Reading a Nanobody Interface on a GxxExxY Protein

The surface covered here is a mixed one: the greasy face of a helix, the exposed backbone of a neighboring strand, and a few charged residues around the rim. It belongs to a GxxExxY protein from Prevotellaceae, and the binder is a nanobody, a single antibody domain that reaches its target mainly through loops called CDRs. Every structure here is a computed model, and whether a swap helps, hurts or does nothing was also judged by computation, not at the bench.

Target sequence: MNIVEYKELSKKIIGDAFSVYNEYKGGLLESAYQAAFVYLLRKDGFKVEEQKELPLFFRDVRLSKTYRMDIVINNQIILELKAVEEIRKEHRLQFFHYMRLTHIPIGLLINFSYSDGVHFEKYHFDETENRCKAF

Starting nanobody: QVQLVESGGRLVQTGGSLRLSCAASGDIDSIKTMGWFRQAPGKEREFVAAIILDIDFTYYADSVAGRFTISRDNAKNTVALQMNSLKPEDTAIYYCAASKQYGPLKRPDYWGQGTQVTVSS

Backbone model:
């Protein structure tokens, strides 16, 4: 994904998140925000996968635990939603784990805060170093 | 640390236009969102406009939507506020503000010293 394409996609995605928050304000369950957000994303023409399961392996063995990613867009961007006062360290560490497992190049951690609007953090997955970097 | 310096405030007549500028210096890589607040005499400081720097997403207070445009200068860490169709109620000290977070600029980390805009009838 080039920089122009990234800016255009991100602008639409964040715009939809703002539209949801402007309608609902803070204080709802995360699932309510996700339902409205996905509706707008699909209306905008994005290929949206919700609650996409991610198997967890140890060596060659599939473990009984699966992770569930909130939203994947066009197989290029993973979105993790929160409805909390503020994004915390444990939210970031879990999100980084998802990005490392999938190698999806862009991740947005989006919080529909209680009263401060929509905040987000963005990360890219660095294939060479096999880790997530804020950008 | 980050310093914000506003410029461009002056006296204009109703219906006129004015462009404010804000230059950021210091630890500018930490800044993710920049924008403008204003404070009229006897009133609380209120949000005007903001821009999320890396994706150029902009948003505005309802009172200025359609009249004001926030933009950035890609060659410098400068944001501008183009104010058109000015009204007497736009009279205020305009403050540049910045945040280390991507999002609305409700609790900025840094403030400028302000520039006075006066709109005469």
């Amino acid at each position: 994904m080039n920089i122009v394409e990234y800016k255009e996609l991100s602008k639409k995605i964040i715009g939809d998140a703002f539209s949801v928050y402007n309608e609902y304000k803070g204080g709802l369950l995360e699932s309510a925000y996700q339902a409205a957000f996905v509706y707008l994303l699909r209306k905008d023409g994005f290929k949206v996968e919700e609650q996409k399961e991610l198997p967890l392996f140890f060596r060659d063995v599939r473990l009984s635990k699966t992770y569930r990613m909130d939203i994947v867009i066009n197989n290029q961007i993973i979105l993790e939603l929160k409805a909390v006062e503020e994004i915390r360290k444990e939210h970031r560490l879990q999100f980084f784990h998802y990005m490392r497992l999938t190698h999806i190049p862009i991740g947005l951690l989006i919080n529909f805060s209680y009263s401060d609007g929509v905040h987000f953090e963005k990360y890219h997955f660095d294939e060479t170093e096999n880790r997530c970097k804020a950008f | 640390q980050v310093q914000l310096v506003e410029s461009g405030g002056r006296l204009v007549q109703t219906g006129g236009s004015l462009r404010l500028s804000c230059a950021a210096s210091g630890d500018i890589d930490s800044i993710k969102t920049m924008g403008w607040f204003r404070q009229a005499p006897g009133k609380e400081r209120e949000f005007v406009a903001a821009i999320i720097l890396d994706i150029d997403f902009t948003y505005y207070a309802d009172s200025v939507a359609g009249r004001f445009t926030i933009s950035r200068d890609n060659a410098k860490n400068t944001v501008a506020l183009q104010m058109n169709s000015l009204k007497p109620e736009d009279t205020a000290i305009y403050y540049c503000a910045a945040s280390k977070q991507y999002g609305p600029l409700k609790r900025p980390d840094y403030w400028g010293q302000g520039t006075q805009v006066t709109v005469s009838s």

Residues are counted one by one along each chain, not by an antibody numbering scheme.

In the starting model, two binder loops do the work. From CDR2, Ile52 rests against the target's Phe120, Ile55 against Ser10 and Ile14, Phe57 against Lys11, Gly15 and Phe18, and Tyr59 against Phe18, while Asp54 forms a salt bridge with Lys122. From CDR3, Tyr102 pairs backbone to backbone with Phe120, and its side chain hydrogen-bonds to the backbone of Phe135. Pro104, Lys106 and Arg107 sit near the target's 115–119 stretch. This design is the first parent. Each mutant is compared with the current parent and replaces it only if it is predicted to bind better. Try to answer each question before reading on.

Is binding to the target preserved, improved, or reduced following leucine in place of Pro104? Improved, by prediction, and this mutant becomes the parent. In CDR3, Pro104 touches the target's Gly117 and His119. Leu104 lies against Asp116 and Gly117 instead, and its backbone now hydrogen-bonds with Val118 and His119. Losing proline's rigid ring probably frees the loop to pair with the strand. Nearby, binder Lys106 trades a hydrogen bond to the backbone of Ser115 for a salt bridge with Glu86.

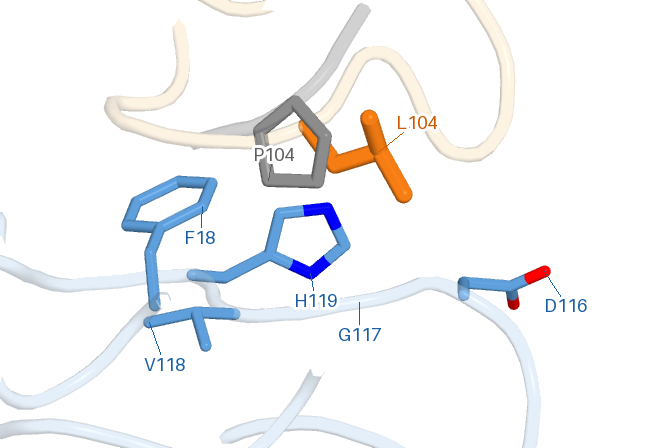
Leucine in place of Pro104, with the old side chain gray, the new one orange and target residues Phe18, Asp116, Gly117, Val118 and His119 blue. The close-ups each come from a single predicted structure, whose polar contacts are dashed; a bond that most other predictions lack is treated as absent in the text.

Quick q: does arginine in place of Gly103 make the binder bind the target better? No, it is predicted to bind worse, and the parent stays. Gly103, in CDR3, only grazes the target's Phe18, Val118, His119 and Phe120. Arg103 forms salt bridges with Glu86 and Asp116 and leans on His119, while Lys106 loses its own bridge to Glu86. On paper that looks like a fair trade or better, so the contacts don't explain the drop.

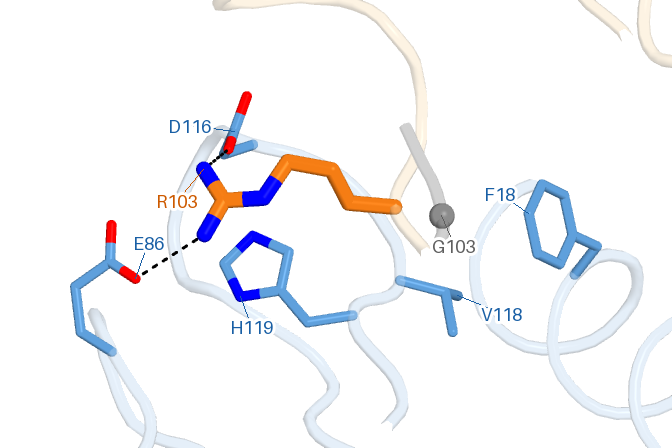
Arginine in place of Gly103, near target residues Phe18, Glu86, Asp116, Val118 and His119.

Kindly let me know what you would expect leucine in place of Tyr102 to do to the strength of binding, if anything. Probably weaken it, and the predicted loss is large; the parent stays. In CDR3, Tyr102 covers the target's Phe120, Lys122 and Phe135, and its side chain hydrogen-bonds to the backbone of Phe135. With leucine, the model no longer settles on a trustworthy placement. Leucine is greasy, but it has neither the aromatic ring nor the hydroxyl, which is the likely reason.

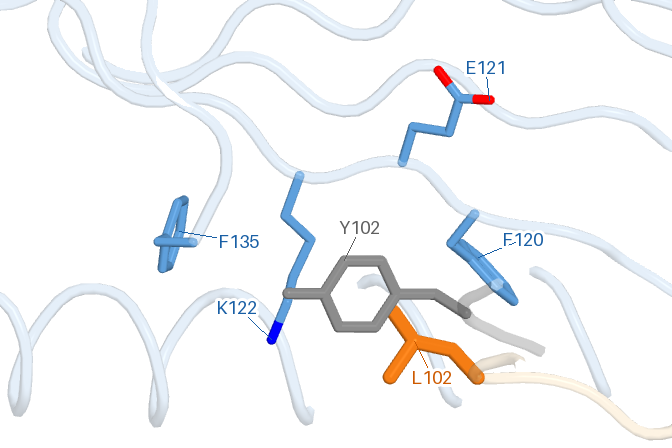
Leucine in place of Tyr102, near target residues Phe120, Glu121, Lys122 and Phe135.

Explain how phenylalanine in place of Gly103 changes binding to the target. It erodes predicted binding severely, so the parent carries on. Glycine has no side chain, and here it skims past the target's Phe18, Val118, His119 and Phe120. Once Phe103 is in place, the prediction offers no docked arrangement worth relying on. A large, stiff ring probably crowds a spot where the parent has almost nothing.

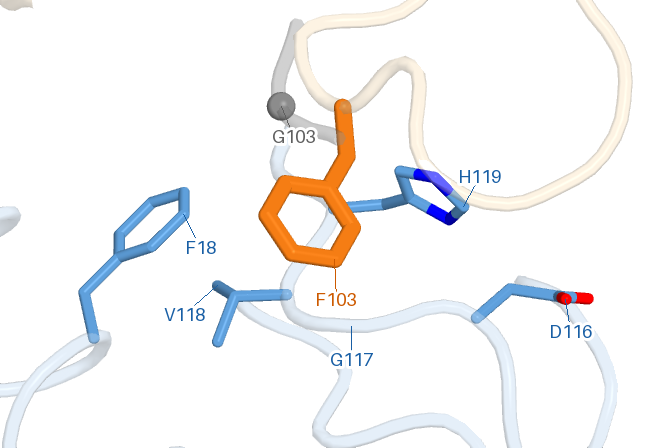
Phenylalanine in place of Gly103, laid onto the earlier design's pose, near target residues Phe18, Asp116, Gly117, Val118 and His119.

Is binding to the target preserved, improved, or reduced following threonine in place of Phe57? Reduced, and by a wide margin in the prediction; the parent is unchanged. From CDR2, Phe57 presses its ring against the target's Ile14, Gly15 and Phe18 on the helical face. With Thr57, no reliable binding arrangement comes out. Threonine is smaller and has no ring, so it probably leaves much of that greasy surface uncovered.

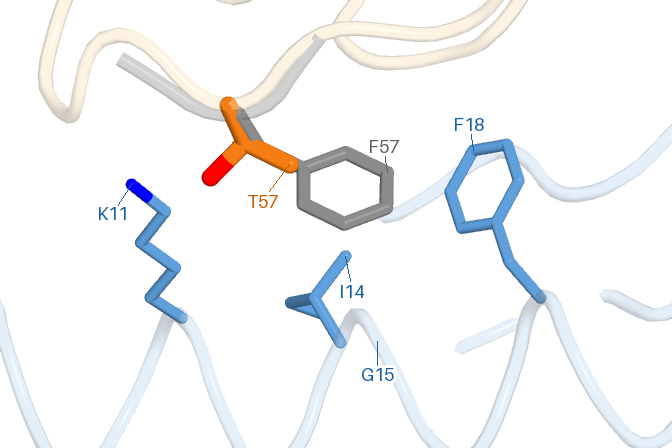
Threonine in place of Phe57, laid onto the earlier design's pose, near target residues Lys11, Ile14, Gly15 and Phe18.

Quick q: does tyrosine in place of Gly103 make the binder bind the target better? No, it is predicted to bind far worse, and the parent holds. The glycine's light brush with Phe18, Val118, His119 and Phe120 gives way to a model with no dependable pose. Tyrosine brings a hydroxyl that phenylalanine lacks, yet the result is just as poor in kind, so the bulk of the ring is again the likely problem.

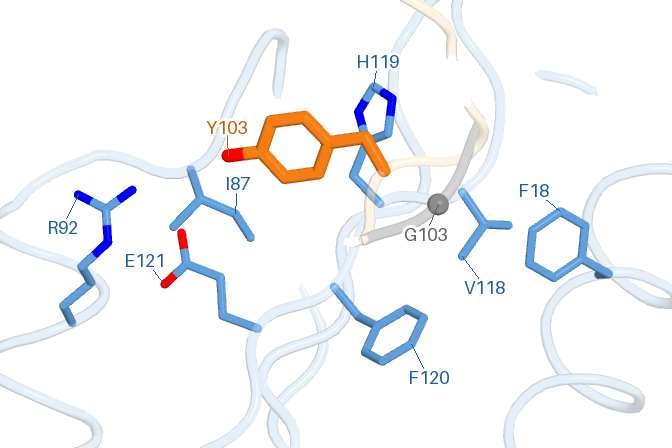
Tyrosine in place of Gly103, laid onto the earlier design's pose, near target residues Phe18, Ile87, Arg92, Val118, His119, Phe120 and Glu121.

Kindly let me know what you would expect phenylalanine in place of Tyr59 to do to the strength of binding, if anything. Probably weaken it, according to the prediction, though not drastically; the parent remains. This CDR2 swap removes a single hydroxyl. Both side chains rest on the target's Phe18, so that contact survives. The salt bridge between binder Lys106 and target Glu86 disappears, but that is some way from the swap, and the contacts give no clear reason for the loss.

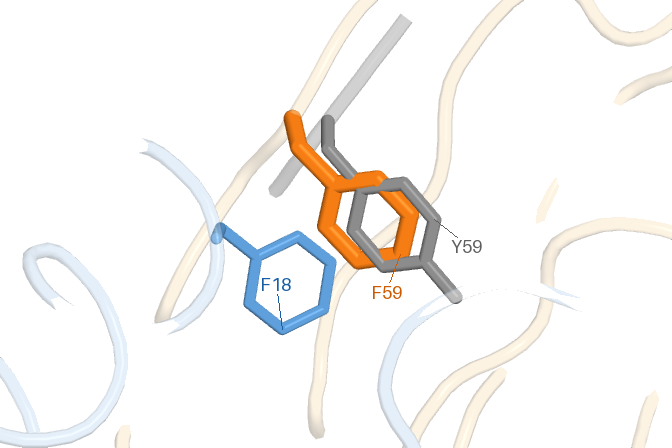
Phenylalanine in place of Tyr59, near target residue Phe18.

Explain how valine in place of Phe57 changes binding to the target. It erodes predicted binding badly, and the parent stays. Valine, unlike threonine, is fully greasy, so this mutant asks whether greasiness alone is enough against Ile14, Gly15 and Phe18. It seems not to be: the model again finds no placement it can stand behind. Valine is much smaller than phenylalanine and not aromatic, which probably matters here.

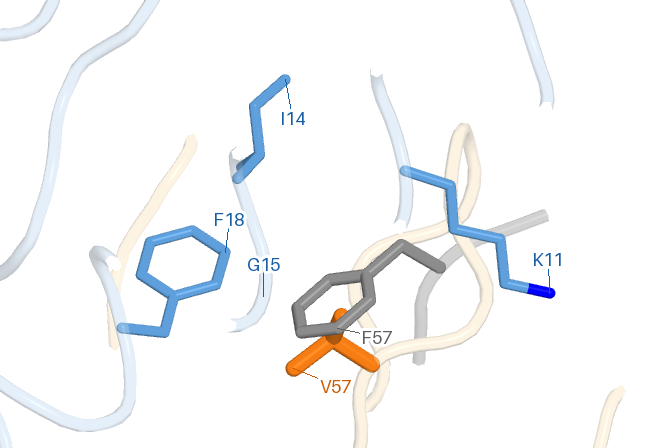
Valine in place of Phe57, near target residues Lys11, Ile14, Gly15 and Phe18.

Is binding to the target preserved, improved, or reduced following glycine in place of Asp54? Reduced, with a large predicted drop, so the parent is kept. Asp54, in CDR2, forms a salt bridge with the target's Lys122. Gly54 has no side chain and no charge to offer that lysine, and the modelled complex loses its well-defined pose. The missing negative charge is the likeliest cause.

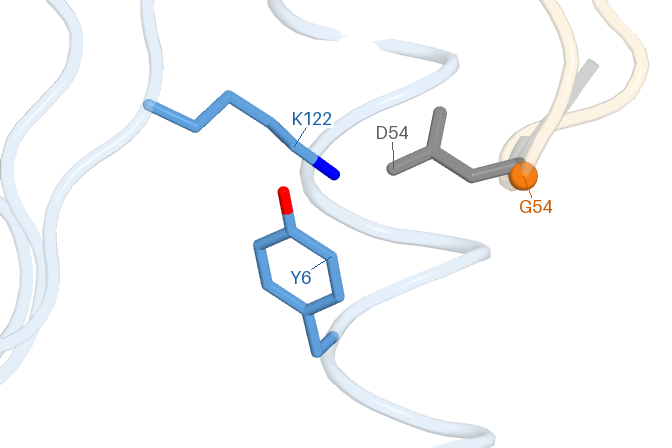
Glycine in place of Asp54, laid onto the earlier design's pose, near target residues Tyr6 and Lys122.

Quick q: does threonine in place of Ile55 make the binder bind the target better? No, it is expected to bind far worse, and the parent stays. Ile55, in CDR2, nestles against the target's Ser10 and Ile14. Thr55 leaves the model without a convincing bound arrangement. Threonine is smaller and more polar than isoleucine, so it is probably a poorer partner for Ile14.

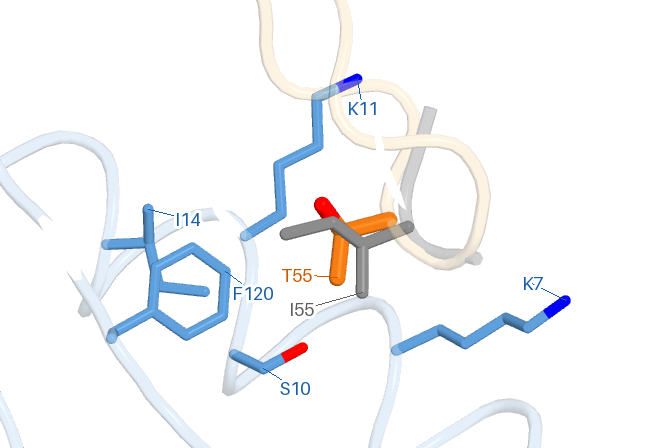
Threonine in place of Ile55, near target residues Lys7, Ser10, Lys11, Ile14 and Phe120.

Kindly let me know what you would expect histidine in place of Ile52 to do to the strength of binding, if anything. Probably weaken it, and heavily by prediction; the parent is not replaced. Ile52, in CDR2, sits against two aromatic target residues, Phe18 and Phe120. With His52, no pose emerges with confidence. Histidine has a ring, but a polar one, and that probably suits this greasy spot less well than isoleucine does.

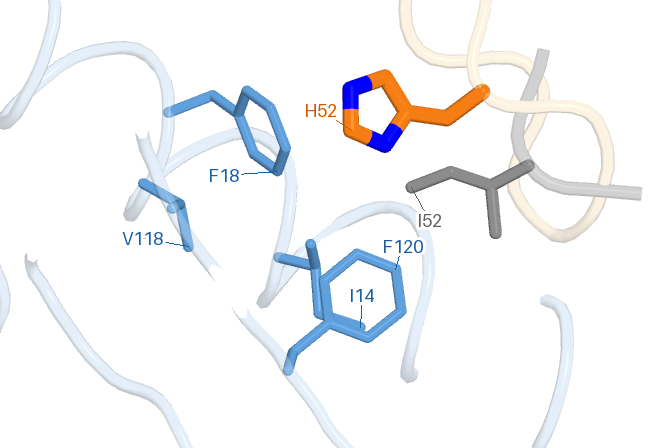
Histidine in place of Ile52, near target residues Ile14, Phe18, Val118 and Phe120.

Explain how glutamine in place of Ile55 changes binding to the target. It erodes predicted binding by a large margin, leaving the parent in place. Glutamine is longer than threonine but still polar, and the contacts with Ser10 and Ile14 are again replaced by an uncertain model. Polarity, shared by both failed replacements, is the likely trouble.

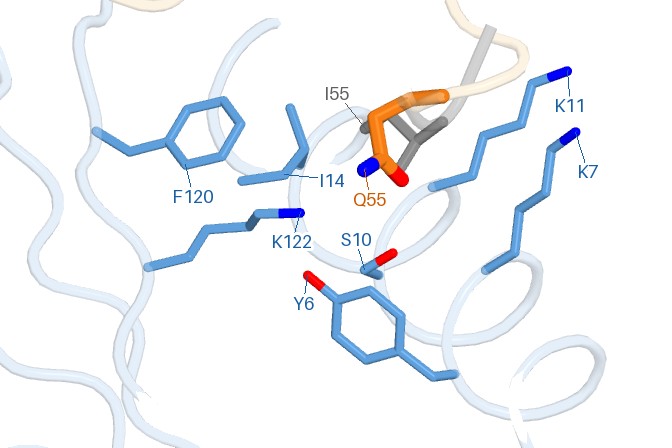
Glutamine in place of Ile55, laid onto the earlier design's pose, near target residues Tyr6, Lys7, Ser10, Lys11, Ile14, Phe120 and Lys122.

Is binding to the target preserved, improved, or reduced following three swaps together: glutamate in place of Asp54, aspartate in place of Tyr102, and tryptophan in place of Gly103? Reduced, with a large predicted loss; the parent stays. Glu54 keeps the negative charge that faces Lys122, but Asp102 gives up the tyrosine ring over Phe120, Lys122 and Phe135, and Trp103 puts a big ring where glycine was. No firm pose results. Earlier single swaps make positions 102 and 103 the likelier culprits, but this mutant cannot divide the blame.

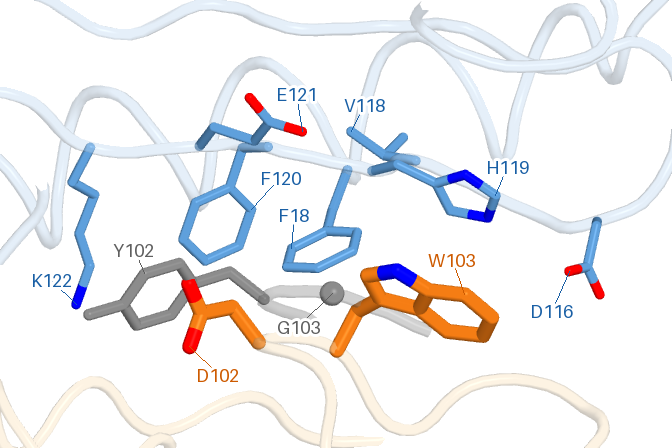
Aspartate in place of Tyr102 and tryptophan in place of Gly103, near target residues Phe18, Asp116, Val118, His119, Phe120, Glu121 and Lys122.

Quick q: do arginine in place of Gly103, glycine in place of Leu105 and phenylalanine in place of Pro108, made together, help the binder bind the target better? Yes, predicted binding goes up, and this mutant becomes the parent. Arg103 rests on His119, Gly105 lightly meets Asp116 and Gly117, and Phe108, like the proline before it, has no steady target contact. Elsewhere, Tyr102 gains a hydrogen bond to Lys122, and Leu104 reaches Ile14 and Phe120. In exchange, Ile52 loses Phe120, Phe57 loses Ile14, and Lys106 loses Glu86. Arg103 alone was predicted to hurt, so the gain probably depends on its companions, though which one matters is untested.

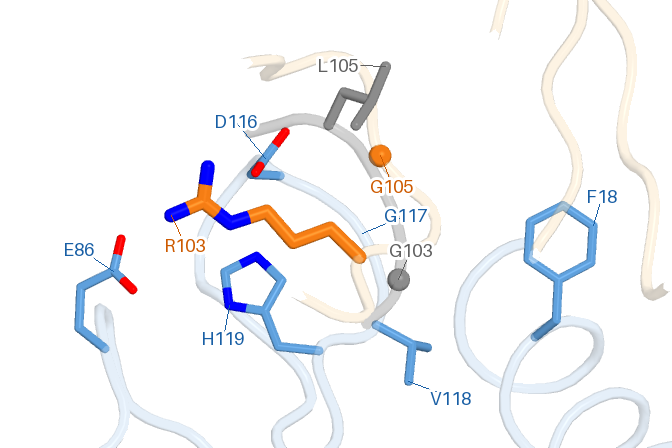
Arginine in place of Gly103 and glycine in place of Leu105, near target residues Phe18, Glu86, Asp116, Gly117, Val118 and His119.

Kindly let me know what you would expect leucine in place of Ser99 to do to the strength of binding, if anything. Probably strengthen it, says the prediction, and this mutant becomes the parent. Residue 99, early in CDR3, has no steady target contact before or after. The changes appear elsewhere: Ile52 regains Phe120 and Asp54 adds a hydrogen bond to Tyr6, while Arg107 loses a salt bridge with Glu86. Any benefit is therefore probably indirect, and the contacts don't show how it arises.

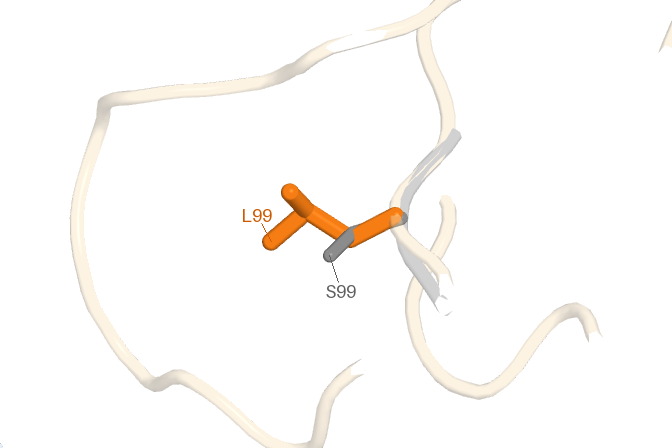
Leucine in place of Ser99, with no target residue close enough to be drawn.

That last mutant is the overall best, predicted to bind far better than the starting design. It carries Leu99, Arg103, Leu104, Gly105 and Phe108.

Final nanobody: QVQLVESGGRLVQTGGSLRLSCAASGDIDSIKTMGWFRQAPGKEREFVAAIILDIDFTYYADSVAGRFTISRDNAKNTVALQMNSLKPEDTAIYYCAALKQYRLGKRFDYWGQGTQVTVSS

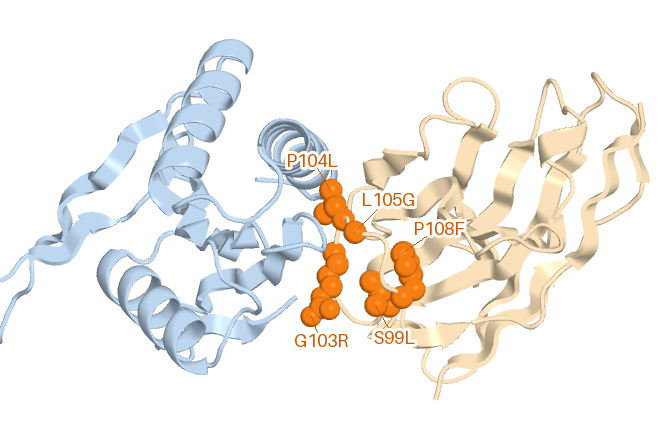
The whole final complex, with the target pale blue, the binder pale orange and the side chains that differ from the start shown as orange spheres.

So what does this target want from a binder? For the greasy helical face and nearby Phe120, the predictions favor isoleucine at 52 and 55 and a full phenylalanine ring at 57. Polar replacements at 52 and 55 fare badly, and at 57 even greasy valine falls short. Tyr59 is preferred over phenylalanine, for reasons the contacts leave open. Opposite Lys122, they favor a negative charge at 54; aspartate serves, while glutamate was tried only alongside other swaps.

Along the strand, Tyr102 looks central, since it combines an aromatic ring, a hydrogen-bonding side chain and backbone pairing with Phe120. Leucine suits 104, where its backbone pairs with Val118 and, in the final model, its side chain reaches Ile14, Phe18, Val118 and Phe120. Position 103 calls for caution: avoid bulky aromatic rings, and consider arginine only with the changes at 105 and 108, since alone it is predicted to hurt. Finally, the swap at 99 is a reminder that a residue that never touches the target can still shift the prediction.